Scientist: Let's take a 63-residue minibinder and its target, a DUF1707 domain-containing protein from Streptosporangiaceae. The sequences come first.
Target: MIVSDQAELRAGDRDRDRVAEKLRAAVGEGRITLDELTERLDHVYAARTYGELEALVADLPRNPAGERRPEPADELLLFTRGTRAVRKTGRWRVPPRITLDCTWRTAVVDFRHADCPHREIDMTVRCDSMFGDVIIRVPVGWRVVADEVTSGGWVRLKRVHNTPPVPPDPDGVVLRLSGHIGGDIWVRYHRPA
Starting binder: NKEDEEDLKDFLEAMKDIFKGFAKYFRRLAENGGSPEEFMELFKNFMKAMMDAFKAFLKELNQ

Co-folded model of the target and the binder:
Amino acid sequence: MIVSDQAELRAGDRDRDRVAEKLRAAVGEGRITLDELTERLDHVYAARTYGELEALVADLPRNPAGERRPEPADELLLFTRGTRAVRKTGRWRVPPRITLDCTWRTAVVDFRHADCPHREIDMTVRCDSMFGDVIIRVPVGWRVVADEVTSGGWVRLKRVHNTPPVPPDPDGVVLRLSGHIGGDIWVRYHRPA
Amino acid sequence: NKEDEEDLKDFLEAMKDIFKGFAKYFRRLAENGGSPEEFMELFKNFMKAMMDAFKAFLKELNQ
């Protein structure tokens, strides 16, 4: 999955490090010079959005021949763009890693009709406002694990709402949530129609 | 223009989400014995969210 249409998403330190490693690899492959690496690295660490980071590697191959590609094809980035909500619904192919970066808008990520070829999905949620919730819809039988999710502010109020109606299918998909939320996460379990 | 109309619609929906969140947390604090400090923090966060959403809207209009 390609996330280029989400160029306005604010980048984190892991995203900057990933681009920096790609630039260092490009030097080792002879595609850019050491002087150019130094110049581009300064811009990487000043970059604030995914679009700025993508521009710094736009002239480099996305998938060099003969290299295994777990990272770009294996990650989906979802983010609030301006005041527009994140809604990932309908048919889609689920990568093993998802990052959701949202604020003040409720986000919906719906796995009910998605094609999930993986037994495990890692989903990092970064929601820095208490007023945007995350609604995650999964089929009954999935196991949603949220013990790595932290919250700020009023920690004494329950923030992750995950009550499966039946025990998870032992062969079912495992969705592992991690990250930091200001609002709530609501896991909704849906039976087949 | 048409892009400005969509940006306004998205902004109004963001304001609706912020107000809904404020009401949700106000009720939960009241139901769980919220302190004056907690209600004040809720109000400060509400004002910050409204200002941040408005700034994002203005930035979108300038694109």
Where does the binder sit?

Colleague: On a mostly loop-built face of the target. Trp104, Met130, Phe131 and Trp154 form a greasy, aromatic patch. Around it lie charged residues: Arg84 and Arg105 on one side, Asp133, Arg156, Arg159 and Asp184 on the other. Two binder helices cover this face. Everything here, poses and outcomes alike, is computed from predicted structures; nothing is measured.

Scientist: Trial 1 replaces two residues on the binder's helix 2: Glu38 to Tyr and Phe46 to Lys. Glu38 lies against the target's Trp154 and forms a salt bridge with Arg156, while Phe46 rests on Phe131. How does the pair fare?

Colleague: It is much less likely to bind, by the model, so the starting design remains the current lead. Neither new side chain gets a confidently predicted position, so there are no new contacts to read. One plausible factor is Lys46, which would bring a charge to a spot where Phe46 meets another aromatic ring.

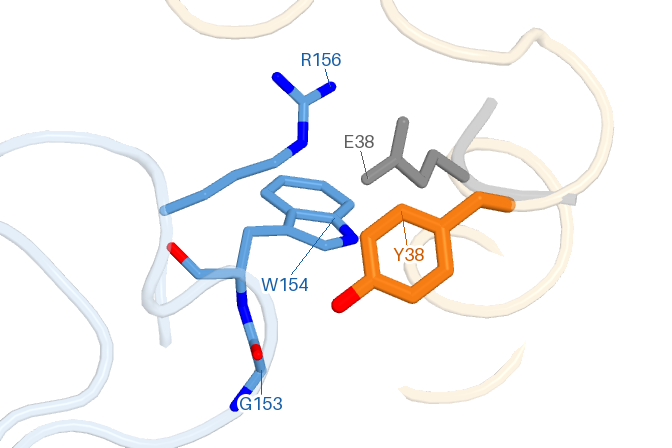
Binder Glu38 to Tyr, old side chain gray and new one orange, with target residues Gly153, Trp154 and Arg156 in blue. The close-ups each come from a single predicted structure, whose polar contacts are dashed; a bond that most other predictions lack is treated as absent in the text.

Scientist: Trial 2 has Tyr25 to Asn on helix 1, with Leu42 to Trp and Phe46 to Ala on helix 2. Tyr25 covers Met130, Trp154 and Arg159 and hydrogen-bonds to Arg159 and Asp184. Leu42 touches Met130, Phe131 and Trp154; Phe46 touches Phe131.

Colleague: The trio scores far below the current lead, which stays. Asn25 keeps Trp154 and hydrogen-bonds to the backbone of Met130, but loses Arg159 and Asp184. Trp42 no longer reaches Phe131, though Ala46 still does. Asn and Ala are much smaller than the rings they replace, which may leave the patch poorly covered. The three changes can't be separated.

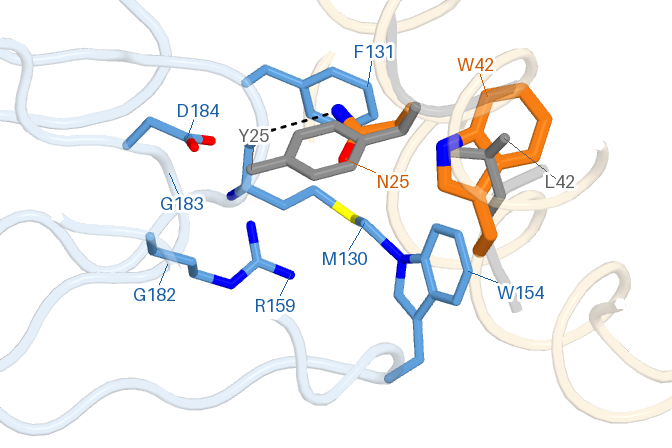
Binder Tyr25 to Asn and Leu42 to Trp, with target residues Met130, Phe131, Trp154, Arg159, Gly182, Gly183 and Asp184.

Scientist: Trial 3 puts tyrosine at two helix 1 positions: Ile18 to Tyr and Phe22 to Tyr. Ile18 sits on Trp104 and Phe131, Phe22 on Phe131 alone.

Colleague: By the model, this version is less likely to bind, and the current lead holds. Both tyrosines keep the old contacts, and Tyr18 adds a hydrogen bond to the backbone of Trp104. Elsewhere, Asp10 and Phe11 lose their packing on Thr83. Perhaps the added hydroxyls suit this greasy area poorly.

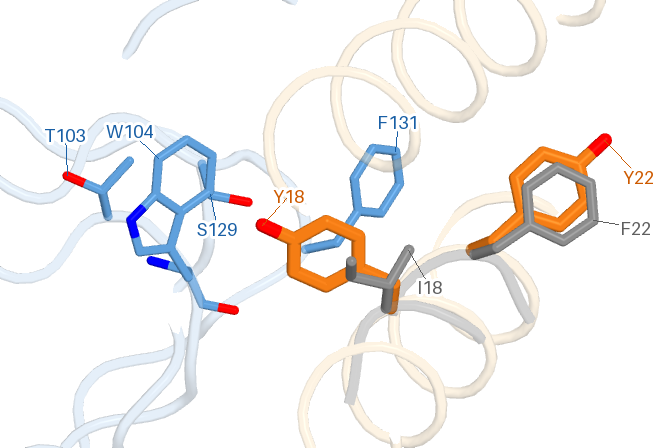
Binder Ile18 to Tyr and Phe22 to Tyr, with target residues Thr103, Trp104, Ser129 and Phe131.

Scientist: In trial 4, Tyr25 becomes Trp, and Met47 on helix 2 becomes Ile. Tyr25 has the contacts we listed in trial 2; Met47 has no steady contact with the target.

Colleague: This pair scores above the current lead and replaces it, so both changes carry forward. Trp25 gives up the hydrogen bonds to Arg159 and Asp184. In return it hydrogen-bonds to the backbone of Met130 and packs on Met130, Phe131, Leu157 and Arg159. The likely gain is its larger aromatic surface. Ile47 still touches nothing steadily, but its share isn't isolated.

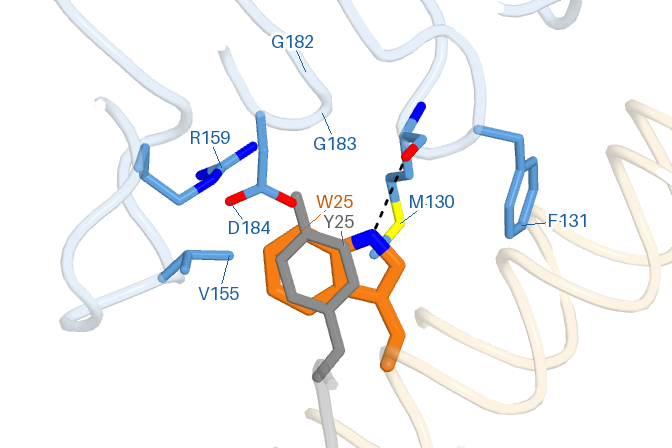
Binder Tyr25 to Trp, with target residues Met130, Phe131, Val155, Arg159, Gly182, Gly183 and Asp184.

Scientist: Trial 5 makes four replacements: Asp17 to Ala, Ile18 to Phe, Trp25 back to Tyr, and Ala53 to Leu on helix 2. Asp17 forms a salt bridge with Arg105 and hydrogen-bonds to the backbone of Thr106. Ile18 and Ala53 both pack on Trp104.

Colleague: The predicted drop is large, and the current lead stays. Ala17 only grazes Phe131. Phe18 covers Trp104 and Phe131, Leu53 adds Thr83 to Trp104, and Tyr25 recovers its bonds to Arg159 and Asp184. So contacts are gained as well as lost. Losing the negative charge opposite Arg105 is a reasonable suspect, though four changes share the blame.

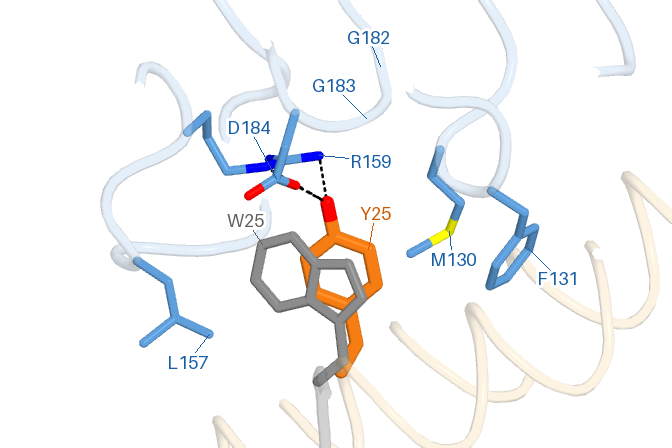
Binder Trp25 to Tyr, with target residues Met130, Phe131, Leu157, Arg159, Gly182, Gly183 and Asp184.

Scientist: Trial 6 stays on helix 2, with Phe46 to Trp and Ala56 to Gly. Phe46 is on Phe131; Ala56 packs on Gly82 and Trp104.

Colleague: It scores below the current lead, so neither change is kept. Trp46 still covers Phe131, but Gly56 makes only a faint contact with Thr83, and nearby Asp52 lets go of Trp104. Glycine has no side chain to pack and loosens helices, which may be part of the cost.

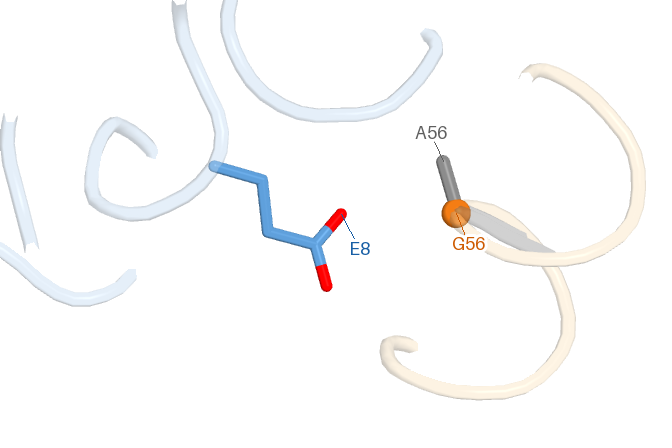
Binder Ala56 to Gly, with target residue Glu8.

Scientist: Trial 7 combines Glu13 to Gly on helix 1 with Glu38 to Ala and Lys59 to Tyr on helix 2. Glu13 lightly touches Arg105, Glu38 has its Trp154 packing and Arg156 salt bridge, and Lys59 has no steady contact.

Colleague: More likely to bind, by the model. All three changes carry forward into a new current lead. Ala38 still packs on Trp154 without the salt bridge, Gly13 still grazes Arg105, and Tyr59 lightly meets Arg18. Elsewhere, Asp10 gains a backbone hydrogen bond to Arg105. The salt bridge to Arg156 seems dispensable, but the contacts don't show which change helps.

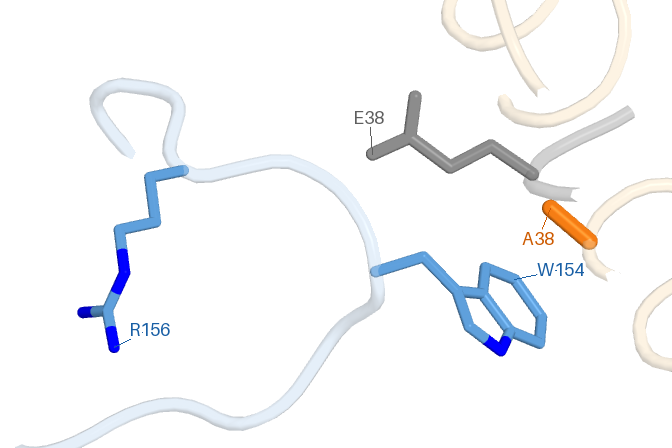
Binder Glu38 to Ala, with target residues Trp154 and Arg156.

Scientist: Trial 8 swaps Lys24 to Glu on helix 1, and Glu41 to Leu and Ala49 to Val on helix 2. Lys24 forms salt bridges with Asp133 and Asp184. Glu41 packs on Trp154, Ala49 on Phe131.

Colleague: That combination is less likely to bind, by the model, and the current lead stands. Glu24 has no steady contact, while Leu41 and Val49 keep the packing of the residues they replace. The charge reversal is the natural suspect, since Glu24 would face two aspartates, but the trial doesn't isolate it.

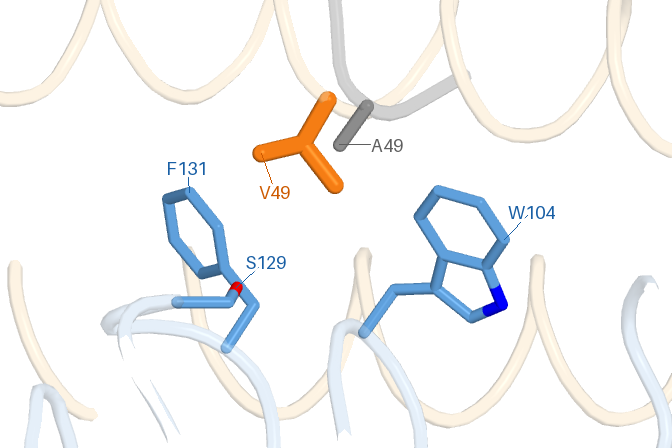
Binder Ala49 to Val, with target residues Trp104, Ser129 and Phe131.

Scientist: For trial 9, Ala14 on helix 1 becomes Lys, and on helix 2 Ala38 becomes Val, Ala49 becomes Pro and Asp52 becomes Asn. Ala14 packs on Thr83 and Arg105, Ala38 on Trp154, Ala49 on Phe131 and Asp52 on Trp104.

Colleague: The result falls far below the current lead, which is unchanged. None of the four new residues is placed with confidence. Proline disrupts helices, so Pro49, within helix 2, may well upset the fold; the other three can't be judged from this.

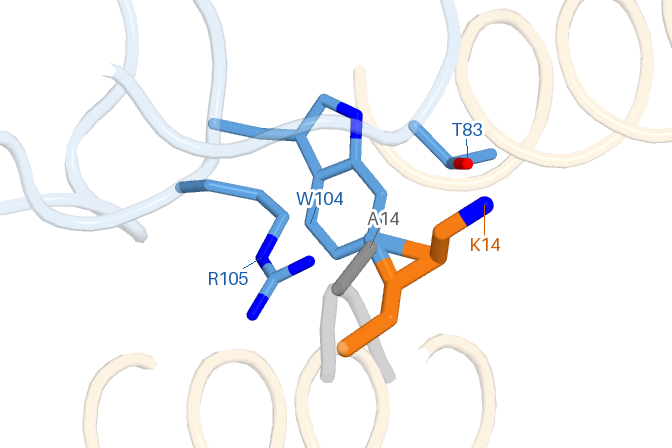
Binder Ala14 to Lys, with target residues Thr83, Trp104 and Arg105.

Scientist: Trial 10 changes Arg28 to Ile, Leu29 to Met and Asn32 to Leu on helix 1, plus Phe46 to Val on helix 2. Arg28 packs on Leu157 and forms a salt bridge with Asp184, although the like-charged Arg159 is close. Leu29 touches Trp154, Asn32 touches Val155, and Phe46 now only grazes Phe131.

Colleague: Predicted binding is less likely, and the current lead keeps its place. Ile28 has just light contact with Val155 and Leu157. Met29 and Leu32 hold their old contacts, and Val46 packs on Phe131. With packing mostly preserved, the lost salt bridge to Asp184 is a fair explanation, though not a proven one.

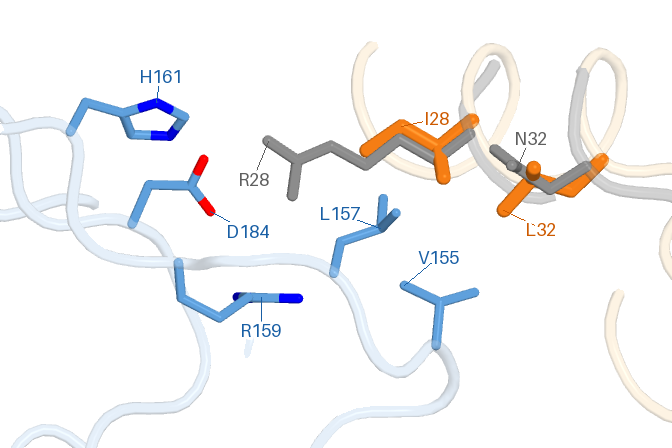
Binder Arg28 to Ile and Asn32 to Leu, with target residues Val155, Leu157, Arg159, His161 and Asp184.

Scientist: Trial 11 revisits two of those positions, with Arg28 to Tyr and Phe46 to Met. The old contacts are the ones just described.

Colleague: This one also scores below the current lead and isn't adopted. Tyr28 lightly touches Trp154 and Val155, and Met46 grazes Phe131 much as Phe46 does. Again the positive charge facing Asp184 is gone, which fits the previous result, but position 46 changes both times too.

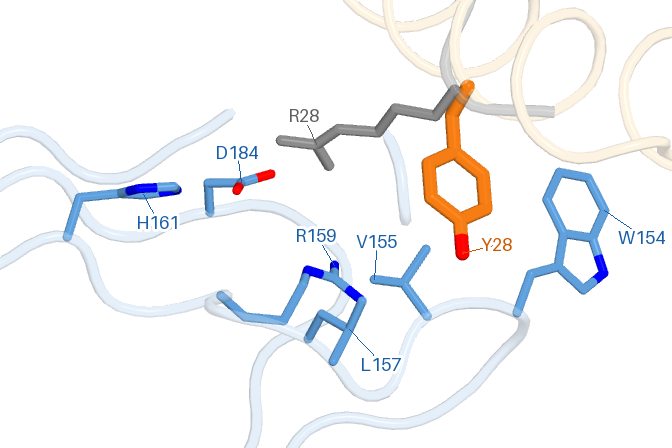
Binder Arg28 to Tyr, with target residues Trp154, Val155, Leu157, Arg159, His161 and Asp184.

Scientist: Trial 12 replaces Asp10 to Ser on helix 1, and Glu41 to Arg, Asn45 to His and Asp52 to Glu on helix 2. Asp10 packs on Thr83 and Arg84, with a salt bridge to Arg84 and a backbone hydrogen bond to Arg105. Glu41 lies on Trp154, Asn45 on Met130 and Phe131, and Asp52 on Trp104.

Colleague: Essentially level with the current lead, by the model, so nothing is carried forward. Ser10 hydrogen-bonds to Thr83 and to the backbone of Thr83 and Arg84. Arg41 keeps Trp154, His45 adds it, and Glu52 gains a hydrogen bond to Trp104. Asp7 and Glu60 now form salt bridges with Arg84, which may make up for the lost Asp10.

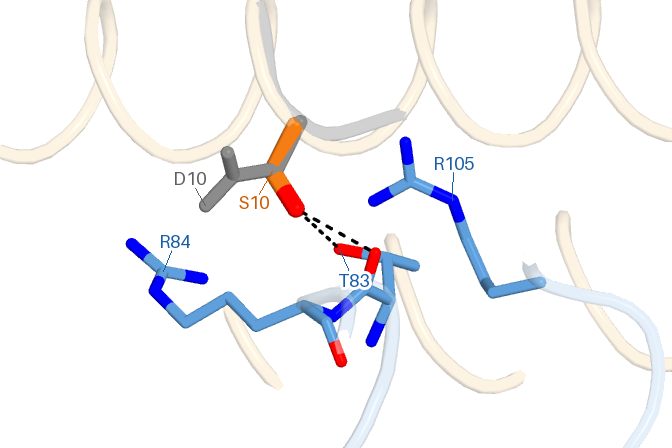
Binder Asp10 to Ser, with target residues Thr83, Arg84 and Arg105.

Scientist: Trial 13 works along helix 2: Leu42 to Pro, Ala49 to Gly, Ala56 to Ile and Phe57 to Val. Leu42 packs on Met130, Phe131 and Trp154, Ala49 on Phe131, Ala56 on Gly82 and Trp104, and Phe57 grazes Thr83.

Colleague: Much less likely to bind, by the model; the current lead remains. No new residue is confidently placed. Proline and glycine both weaken helices, so helix 2 itself may suffer, whatever Ile56 and Val57 do.

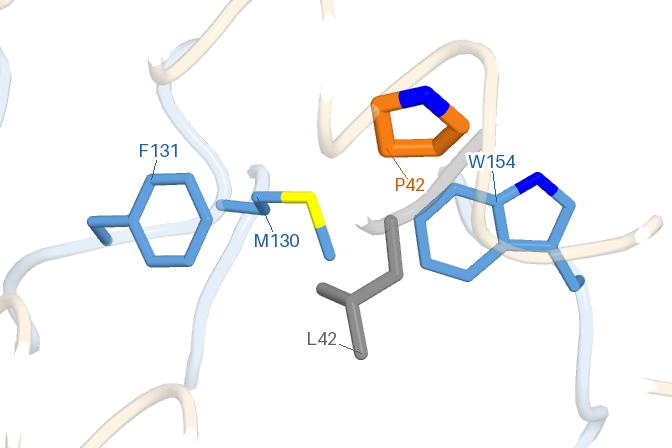
Binder Leu42 to Pro, with target residues Met130, Phe131 and Trp154.

Scientist: Trial 14 brings Phe11 to Tyr on helix 1, with Ala38 to Gln, Glu41 to Leu and Phe57 to Tyr on helix 2. Phe11 and Phe57 graze Thr83, while Ala38 and Glu41 pack on Trp154.

Colleague: It scores above the current lead and takes over, with all four changes carried forward. Gln38 keeps Trp154 and hydrogen-bonds to its backbone. Leu41 covers Met130 as well as Trp154, Tyr11 makes a backbone hydrogen bond to Thr83, and Tyr57 still only grazes Thr83. An uncharged, greasy Leu41 plausibly suits this patch, but credit belongs to the group.

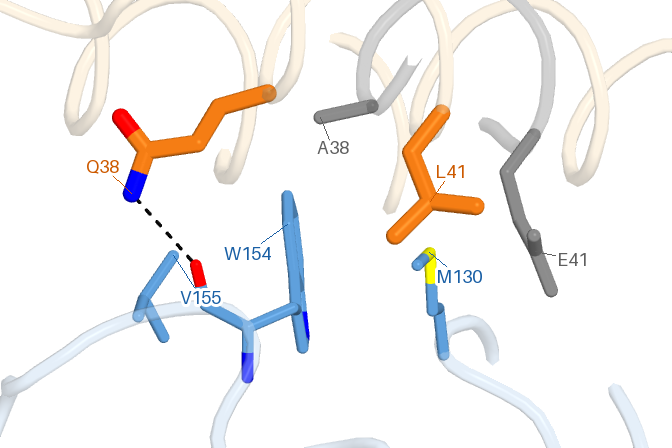
Binder Glu41 to Leu and Ala38 to Gln, with target residues Met130, Trp154 and Val155.

Scientist: Trial 15 is all on helix 1: Asp10 to Tyr, Gly13 to Asp, Asp17 to Gln and Ile18 to Tyr. Asp10 and Asp17 hold salt bridges with Arg84 and Arg105, Gly13 grazes Arg105, and Ile18 packs on Trp104 and Phe131.

Colleague: Less likely to bind, by the model, so the current lead is kept. Tyr10, Asp13 and Tyr18 retain the old packing. Gln17 hydrogen-bonds to Arg105 and to the backbone of Trp104, Thr106 and Phe131. Even so, its lost charge opposite Arg105 may matter, as in trial 5.

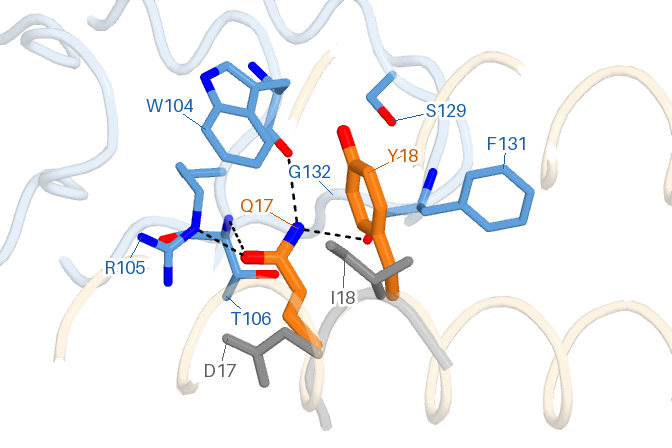
Binder Asp17 to Gln and Ile18 to Tyr, with target residues Trp104, Arg105, Thr106, Ser129, Phe131 and Gly132.

Scientist: Which design ends up best overall, and how does it compare with the start?

Colleague: The one from trial 14. By the model, it is far more likely to bind than the starting design.
Final binder: NKEDEEDLKDYLGAMKDIFKGFAKWFRRLAENGGSPEQFMLLFKNFIKAMMDAFKAYLYELNQ

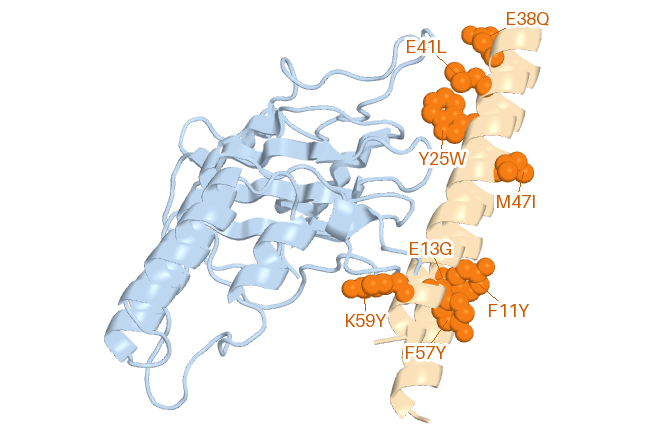
The whole final complex, target pale blue and binder pale orange, with side chains that differ from the start as orange spheres.

Scientist: So what does this target want from a binder?

Colleague: The predictions favor a broad greasy surface edged with matched charges. At position 25, a large aromatic looks best: Trp outscores Tyr with only a non-contacting change beside it, and the trial with Asn does badly. Ile18, Leu42 and Phe46 cover Trp104, Met130, Phe131 and Trp154, and no trial that alters them improves on its lead, though each includes other changes. Leu41 fits that patch too, but it appears in both a losing and a winning group.

For charge, the predictions favor keeping Asp17 opposite Arg105, and Lys24 and Arg28 near Asp184. Asp10 pairs with Arg84, but Ser10 appears in a group that holds level, so that charge looks less essential. Position 38 can do without its negative charge: Ala and Gln both appear in winning groups.

As for what to avoid, proline within helix 2 accompanies two large drops, and glycine at 49 or 56 also appears only in losing groups. Reversing the charge at 24 looks risky too. Most of these lessons come from grouped changes, so single replacements are the way to test them.